# Side-chain swaps in a minibinder for a Solanaceae zinc-binding domain protein

The target is a reverse transcriptase zinc-binding domain-containing protein from Solanaceae: MAKWGVTKNLTCPLCQEEDENIEHLFFTCKFIAGIWNKLLAWQGVQHTGMKWHEEVQWAIKYMKGRNSIAQVYRMCLAGTIYHVWIERNCRIFQTKQRSEEFMIRHIIREIHGIGSQQWRIGNRLQQLNNYP

The starting design is an 85-residue minibinder: DDEEIAEELLEALERLLRRLKSSDFITPEDVVEFKGLMYQLEQVLASVDDSDDTDEYFDRLDDLAAEFFEILEEQMQRIRERRKQ

Predicted structure:
Amino acid sequence: MAKWGVTKNLTCPLCQEEDENIEHLFFTCKFIAGIWNKLLAWQGVQHTGMKWHEEVQWAIKYMKGRNSIAQVYRMCLAGTIYHVWIERNCRIFQTKQRSEEFMIRHIIREIHGIGSQQWRIGNRLQQLNNYP
Amino acid sequence: DDEEIAEELLEALERLLRRLKSSDFITPEDVVEFKGLMYQLEQVLASVDDSDDTDEYFDRLDDLAAEFFEILEEQMQRIRERRKQ
């Protein structure tokens, strides 16, 4: 059944170009970087192309506290980490594949769900551009 | 009571991080729990009245999220080291 010694390195099921590891998944994979950069653009965040360490250090410095901009960012980051993990697992076991666009819209929809119940977050979301 | 719920959620996040620090790996269930706690905390803390006391809850949230991100970075380092073997 499982032949552990047959396949020691798996190609990333998301981009199919590089070896898979946690550093790749968060967020150097071009499929995942595409998702994250579009979510940053949706939020009005100016940077792109940052590696995980750089993104985390930026977030620790600039995306903290109670303001709704930081709240949307933190939810986006947590949601992206989760959906990357789920999509990778789904593709490995061949149950389903979701496109970049589907994943972006799903994450945004989850955040709007929270905003519909919280006026501060909801007001911020109304100020953002709609994701095309 | 939103403040009581926020305290319970922050404590749950602290417990998650303690488990992760003693573990070699992050599981899919850990990531599910992290996302769920973060979403619930953002929702509850958005409903608590503005005050200096509520700033403390956001400070705790920020610190705990940063710890989770550092644990992810440590996992990336462990993966690199294993690939050399």

Binder helix 2 lies along a mostly helical site containing target R74, A78, Y82, E110 and I114. Helix 3 runs from the target's K64–R66 loop toward its W52 and I22. All structures and effects on binding are computational predictions, not measurements.

Each variant is built on the running best and compared with it. Swaps always refer to binder residues.

## The central helices

What do Q43V in helix 2 and D62E in helix 3 do?

Result: Computed binding goes up, making this the running best. V43 keeps the packing on target I114 and Q118 but gives up a hydrogen bond to Q117. The longer E62 retains the salt bridge to target R74 and adds one to K64. Either swap could be responsible.

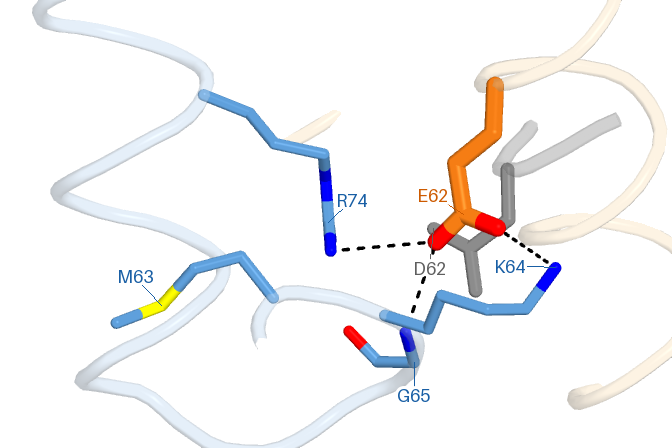
D62E near target K64, G65 and R74, with the old side chain gray, the new one orange and target residues blue. Here and below, any dashes link polar atoms that lie close in one sampled model; the text goes by what most predictions agree on, which may be fewer bonds.

How do K35N in helix 2 and E62Y in helix 3 fare?

Result: The variant scores below the running best. N35 hydrogen-bonds to the backbone of target A78 but loses lysine's salt bridge to E110. Y62 hydrogen-bonds to target R74, yet cannot pair charges with it or K64. The binder shifts, plausibly because both positions lose their charge.

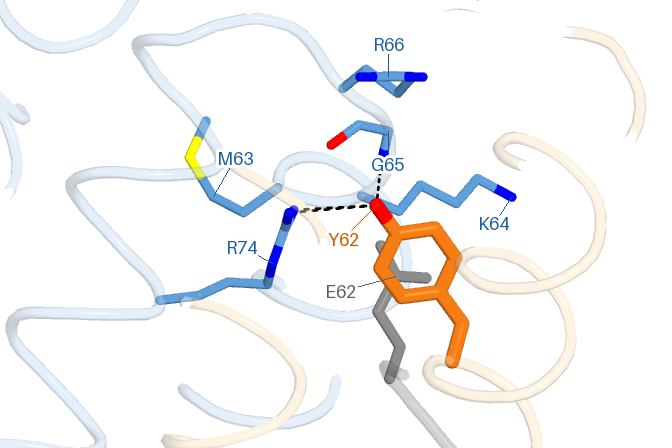
E62Y beside target K64, G65 and R74.

What follows from E42R and L45N in helix 2, with E62L in helix 3?

Result: The predicted effect is strongly negative, and no reliable binding arrangement emerges. In the running best, E42 and E62 both pair with target R74, while L45 only grazes target R66. Removing both acids and bringing arginine near R74 probably disrupts this patch.

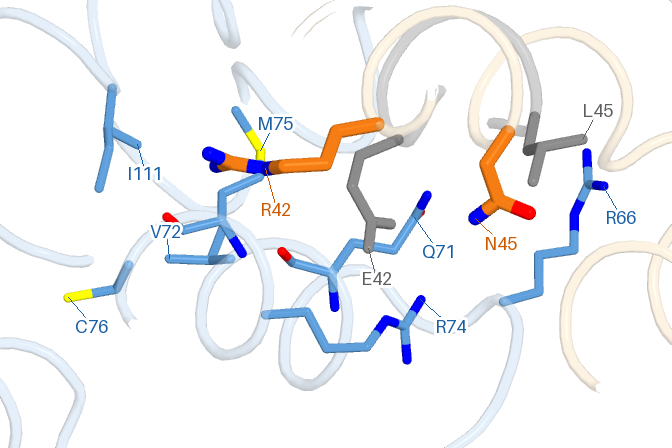
E42R and L45N overlaid on the earlier design's pose, near target R66, Q71 and R74.

## The edges of the interface

What about I26M, in the loop before helix 2, with L72M and R83K in helix 3?

Result: The score is about level, so the running best stays. Residue 26 remains marginal, and residue 72 trades target W85 for I22, F26 and I81. K83 keeps arginine's hydrogen bond to the backbone of target T7. These conservative swaps seem to exchange comparable contacts.

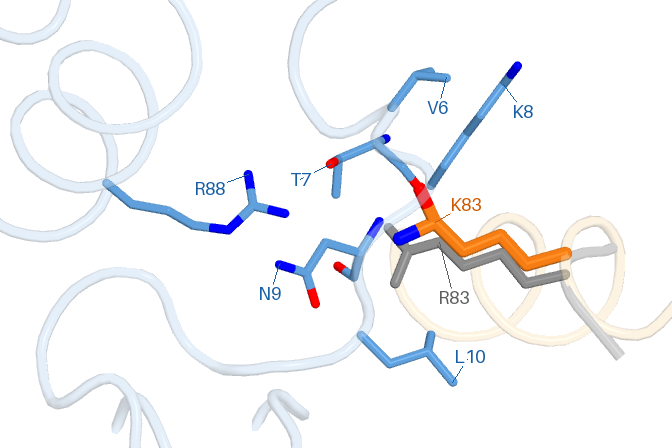
R83K beside target T7, K8, N9 and L10.

How does the loop swap I26T combine with T54D in helix 3?

Result: Computed binding goes down. D54 gains a salt bridge to target R66, and T26, like isoleucine, only brushes target W85. Binder F69 loses contact with target L77, but the contacts do not clearly explain the decline.

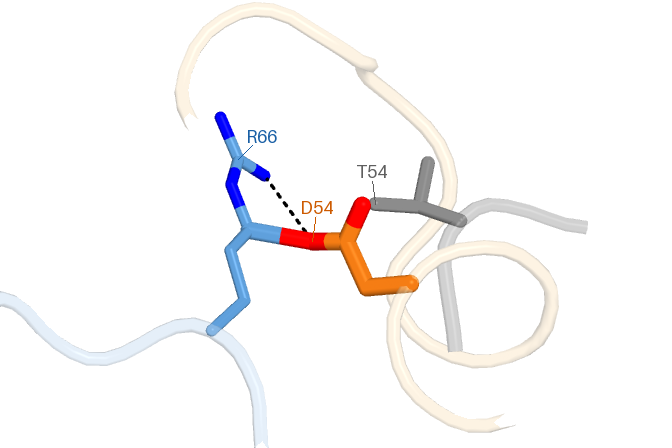
D54, introduced by T54D, beside target R66.

What happens with F25Y in the loop, plus L72I and E73K in helix 3?

Result: The variant is inferior by the score. Neither residue at 25 touches the target consistently, and I72 still rests on target W85. The charge reversal at 73 removes a hydrogen bond to target H53, a possible cause, as is binder F34 leaving target A78.

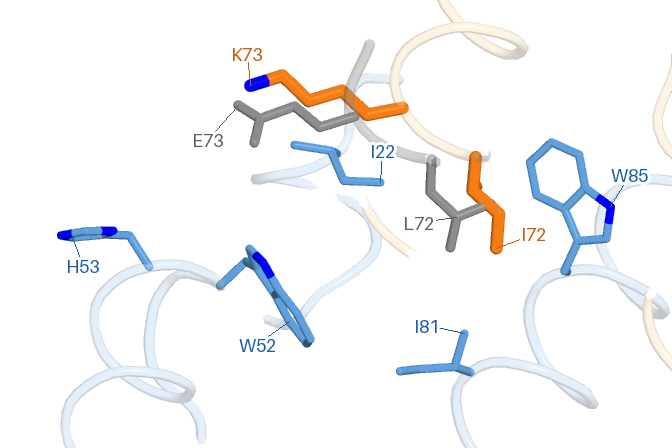
L72I and E73K near target I22, H53 and W85.

Do V32T in helix 2 and F68W in helix 3 make a difference?

Result: Computed binding is essentially unchanged, and neither is kept. Threonine's hydroxyl turns a packing contact with target Y82 into a hydrogen bond. Position 68, previously without a steady partner, only just reaches target I81 as tryptophan.

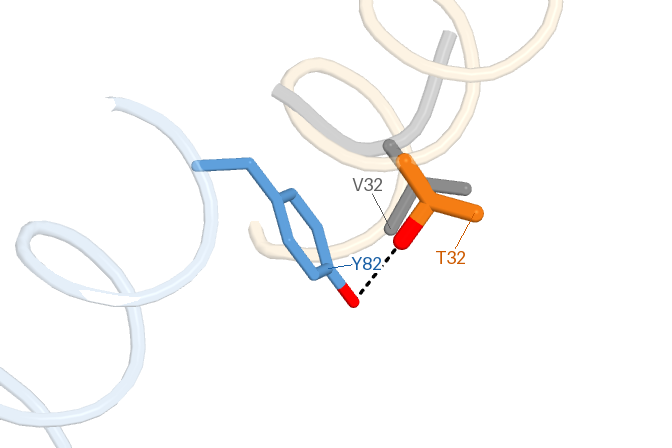
V32T next to target Y82.

What comes of P28D in helix 2 and R80Y in helix 3?

Result: The pair is expected to enhance affinity and joins the running best. P28 rested on target W4, whereas the D28 carboxylate accepts hydrogen bonds from target W85 and N89. Y80 replaces a hydrogen bond to the backbone of target E20 with packing on L10, E20 and N21. Both could help, although binder E62 loses its bridge to target K64.

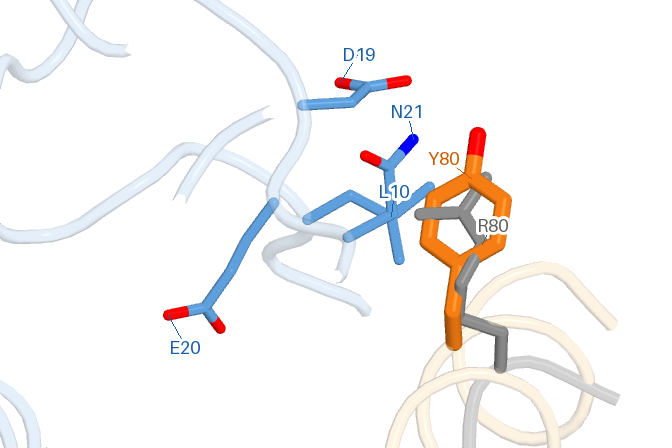
R80Y near target L10, E20 and N21.

## Helix 2 and its neighbors

What is the effect of K35A in helix 2 with F69V in helix 3?

Result: Computed binding drops sharply. A35 touches target A78 and I81 but has no charge to offer E110. F69 lay against target W52, V56, L77 and I81, and the smaller valine leaves that hydrophobic patch. The design thus loses both a salt bridge and aromatic packing.

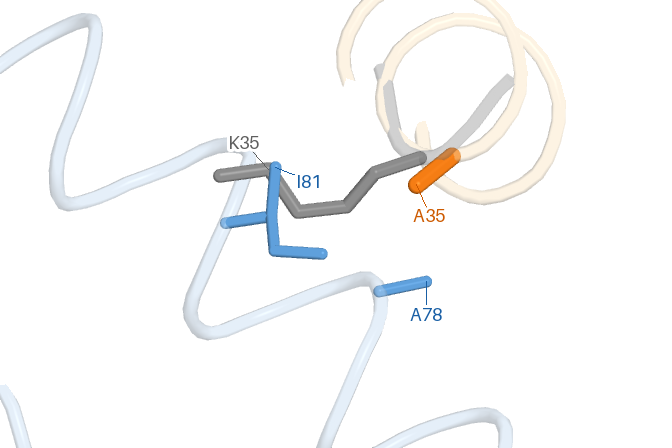
K35A near target A78 and I81, with the old binder overlaid on the new pose.

And K35S in helix 2 with L61W in helix 3?

Result: This variant scores below the running best. S35 hydrogen-bonds to the backbone of target A78, but the E110 salt bridge disappears. Bulky W61 reaches target A59, R74 and L77, where leucine only skimmed R74. The binder shifts and its D28 loses the bond to target W85, so the new packing apparently fails to compensate.

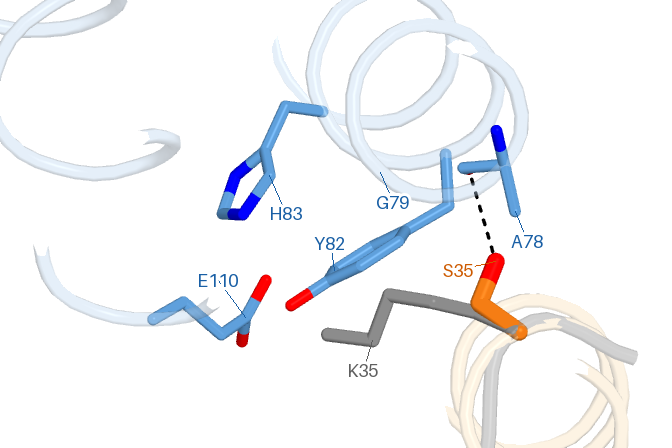
K35S among target A78, Y82 and E110.

How do A46L and S47R in helix 2 fare alongside L72K in helix 3?

Result: They are expected to reduce affinity greatly, and the binder's placement becomes uncertain. A46 fitted against target Q118 and I121, S47 made little contact, and L72 lay on target I22 and W85. Crowding at 46, a charge on the hydrophobic patch at 72, or repulsion between R47 and target R66 could each contribute.

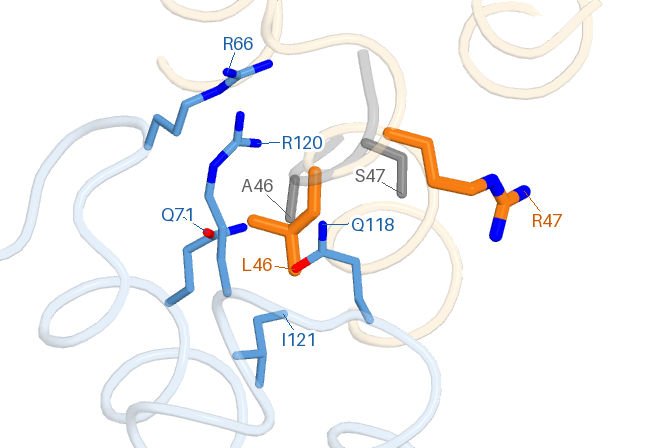
A46L and S47R overlaid on the earlier design's pose, near target R66, Q118 and I121.

What do E42S in helix 2 and V48W in the following loop bring?

Result: The variant is far inferior by the score. Short, neutral S42 keeps contact with target M75 but loses the hydrogen bonds to Q71 and the salt bridge to R74. Residue 48 moves its backbone hydrogen bond from target R66 to R120. Together with the E42R variant, this suggests that the acid at 42 matters.

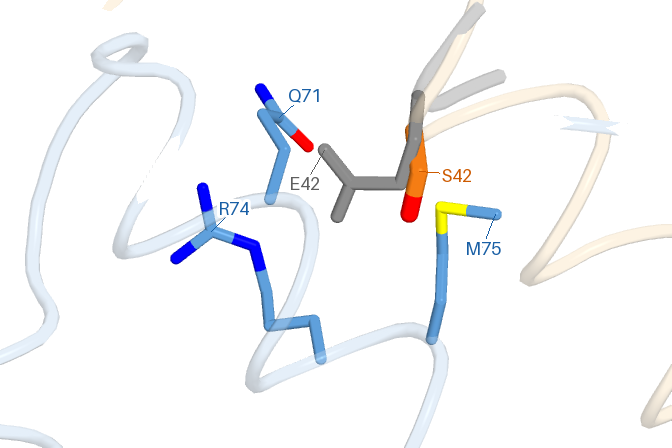
E42S facing target Q71, R74 and M75.

## The target's basic loop and aromatic patch

What changes with T27M, just before helix 2, and E62K in helix 3?

Result: The predicted effect is negative. M27 loses threonine's faint contact with target W85. K62 abandons target K64, G65 and R74 and rests on I60, as might be expected of a positive charge near basic residues.

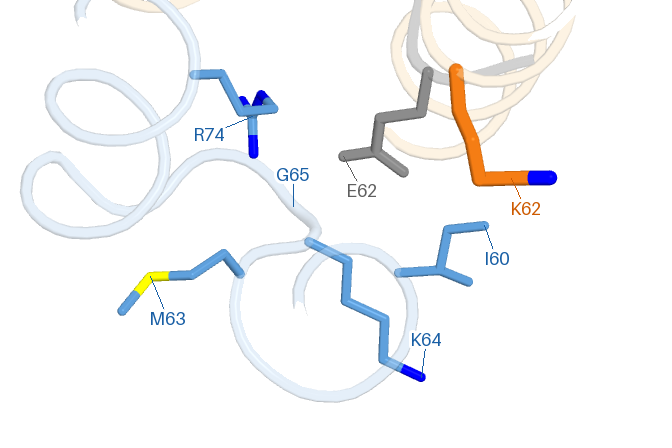
E62K near target I60, K64 and R74.

How about A46W in helix 2 with M76I in helix 3?

Result: Computed binding goes down. W46 spreads onto target R66, N67, S68 and Q71 but loses alanine's backbone hydrogen bonds to Q118 and R120. Binder V43 comes off target I114, and residue 76 exchanges target L25 and W85 for W4 and N21. The large ring may gain its contacts by displacing others.

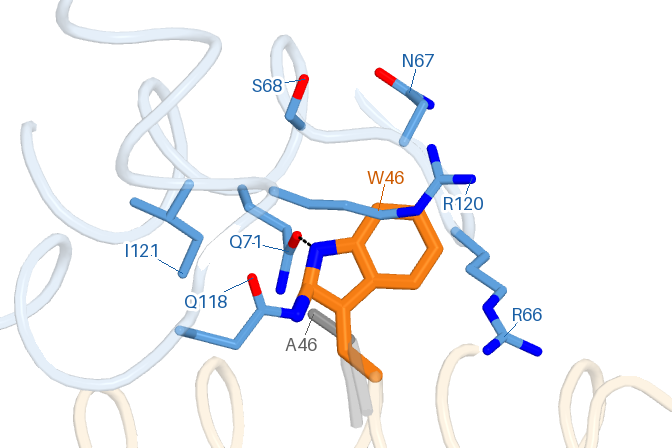
A46W among target R66, Q71, Q118 and R120.

Where do V31N and K35Y, both in helix 2, lead?

Result: The pair is expected to reduce affinity. N31 still meets target Y82 and W85, but sets a polar amide against their rings. Y35 hydrogen-bonds to target H83 and E110, while binder Y39 loses its own bond to E110. Neutral hydrogen bonds may be a poor substitute for lysine's salt bridge.

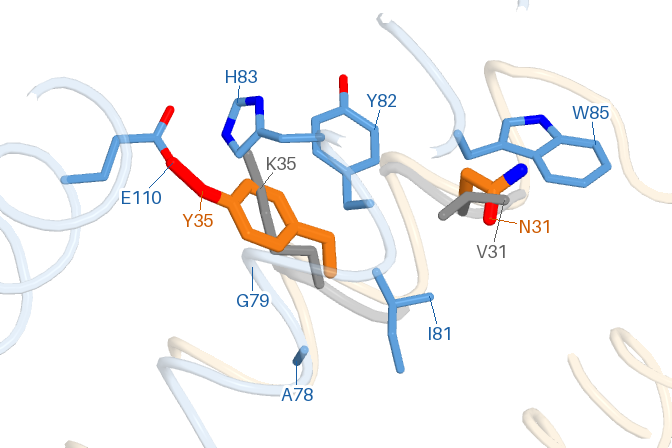
K35Y and V31N near target Y82, H83, W85 and E110.

What results from V32G in helix 2 with the loop swaps I26L and D50P?

Result: The variant is superior by the score and becomes the running best. L26 keeps the packing on target W85, while G32 gives up most contact with target Y82. P50 rests on target R66, which aspartate only grazed, and binder T54 gains a hydrogen bond to R66. Proline may steady this loop, though no swap is tested alone.

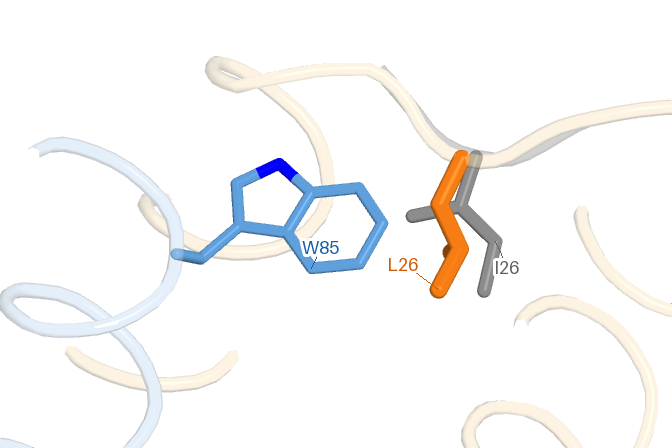
I26L against target W85.

## The interface as a whole

The best design carries I26L, P28D, V32G, Q43V, D50P, D62E and R80Y. It scores far above the start, with a confidently predicted interface: DDEEIAEELLEALERLLRRLKSSDFLTDEDVGEFKGLMYQLEVVLASVDPSDDTDEYFDRLEDLAAEFFEILEEQMQRIYERRKQ

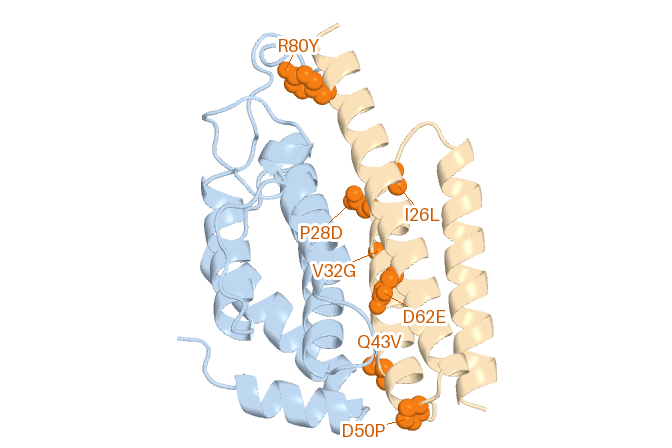
The final complex, with the target pale blue, the binder pale orange and side chains that differ from the start as orange spheres.

Because swaps come in groups, single-position preferences are inferences. The predictions favor complementary charges: binder E42 and E62 facing target R74, and binder K35 facing target E110, which binder Y39 also hydrogen-bonds. They favor hydrophobic packing too, with F69 on the target's W52, V56, L77 and I81, V43 on target I114, and L26, V31, L72 and M76 around target W85. Binder D28 and E73 supply hydrogen bonds, a small A46 fits against target Q118 and I121, and P50 suits target R66.

The predictions disfavor removing or reversing the charges at binder positions 35, 42 and 62, shrinking F69, enlarging A46 or placing a charge at 72. Added contacts tend not to raise computed binding when established ones are lost in exchange.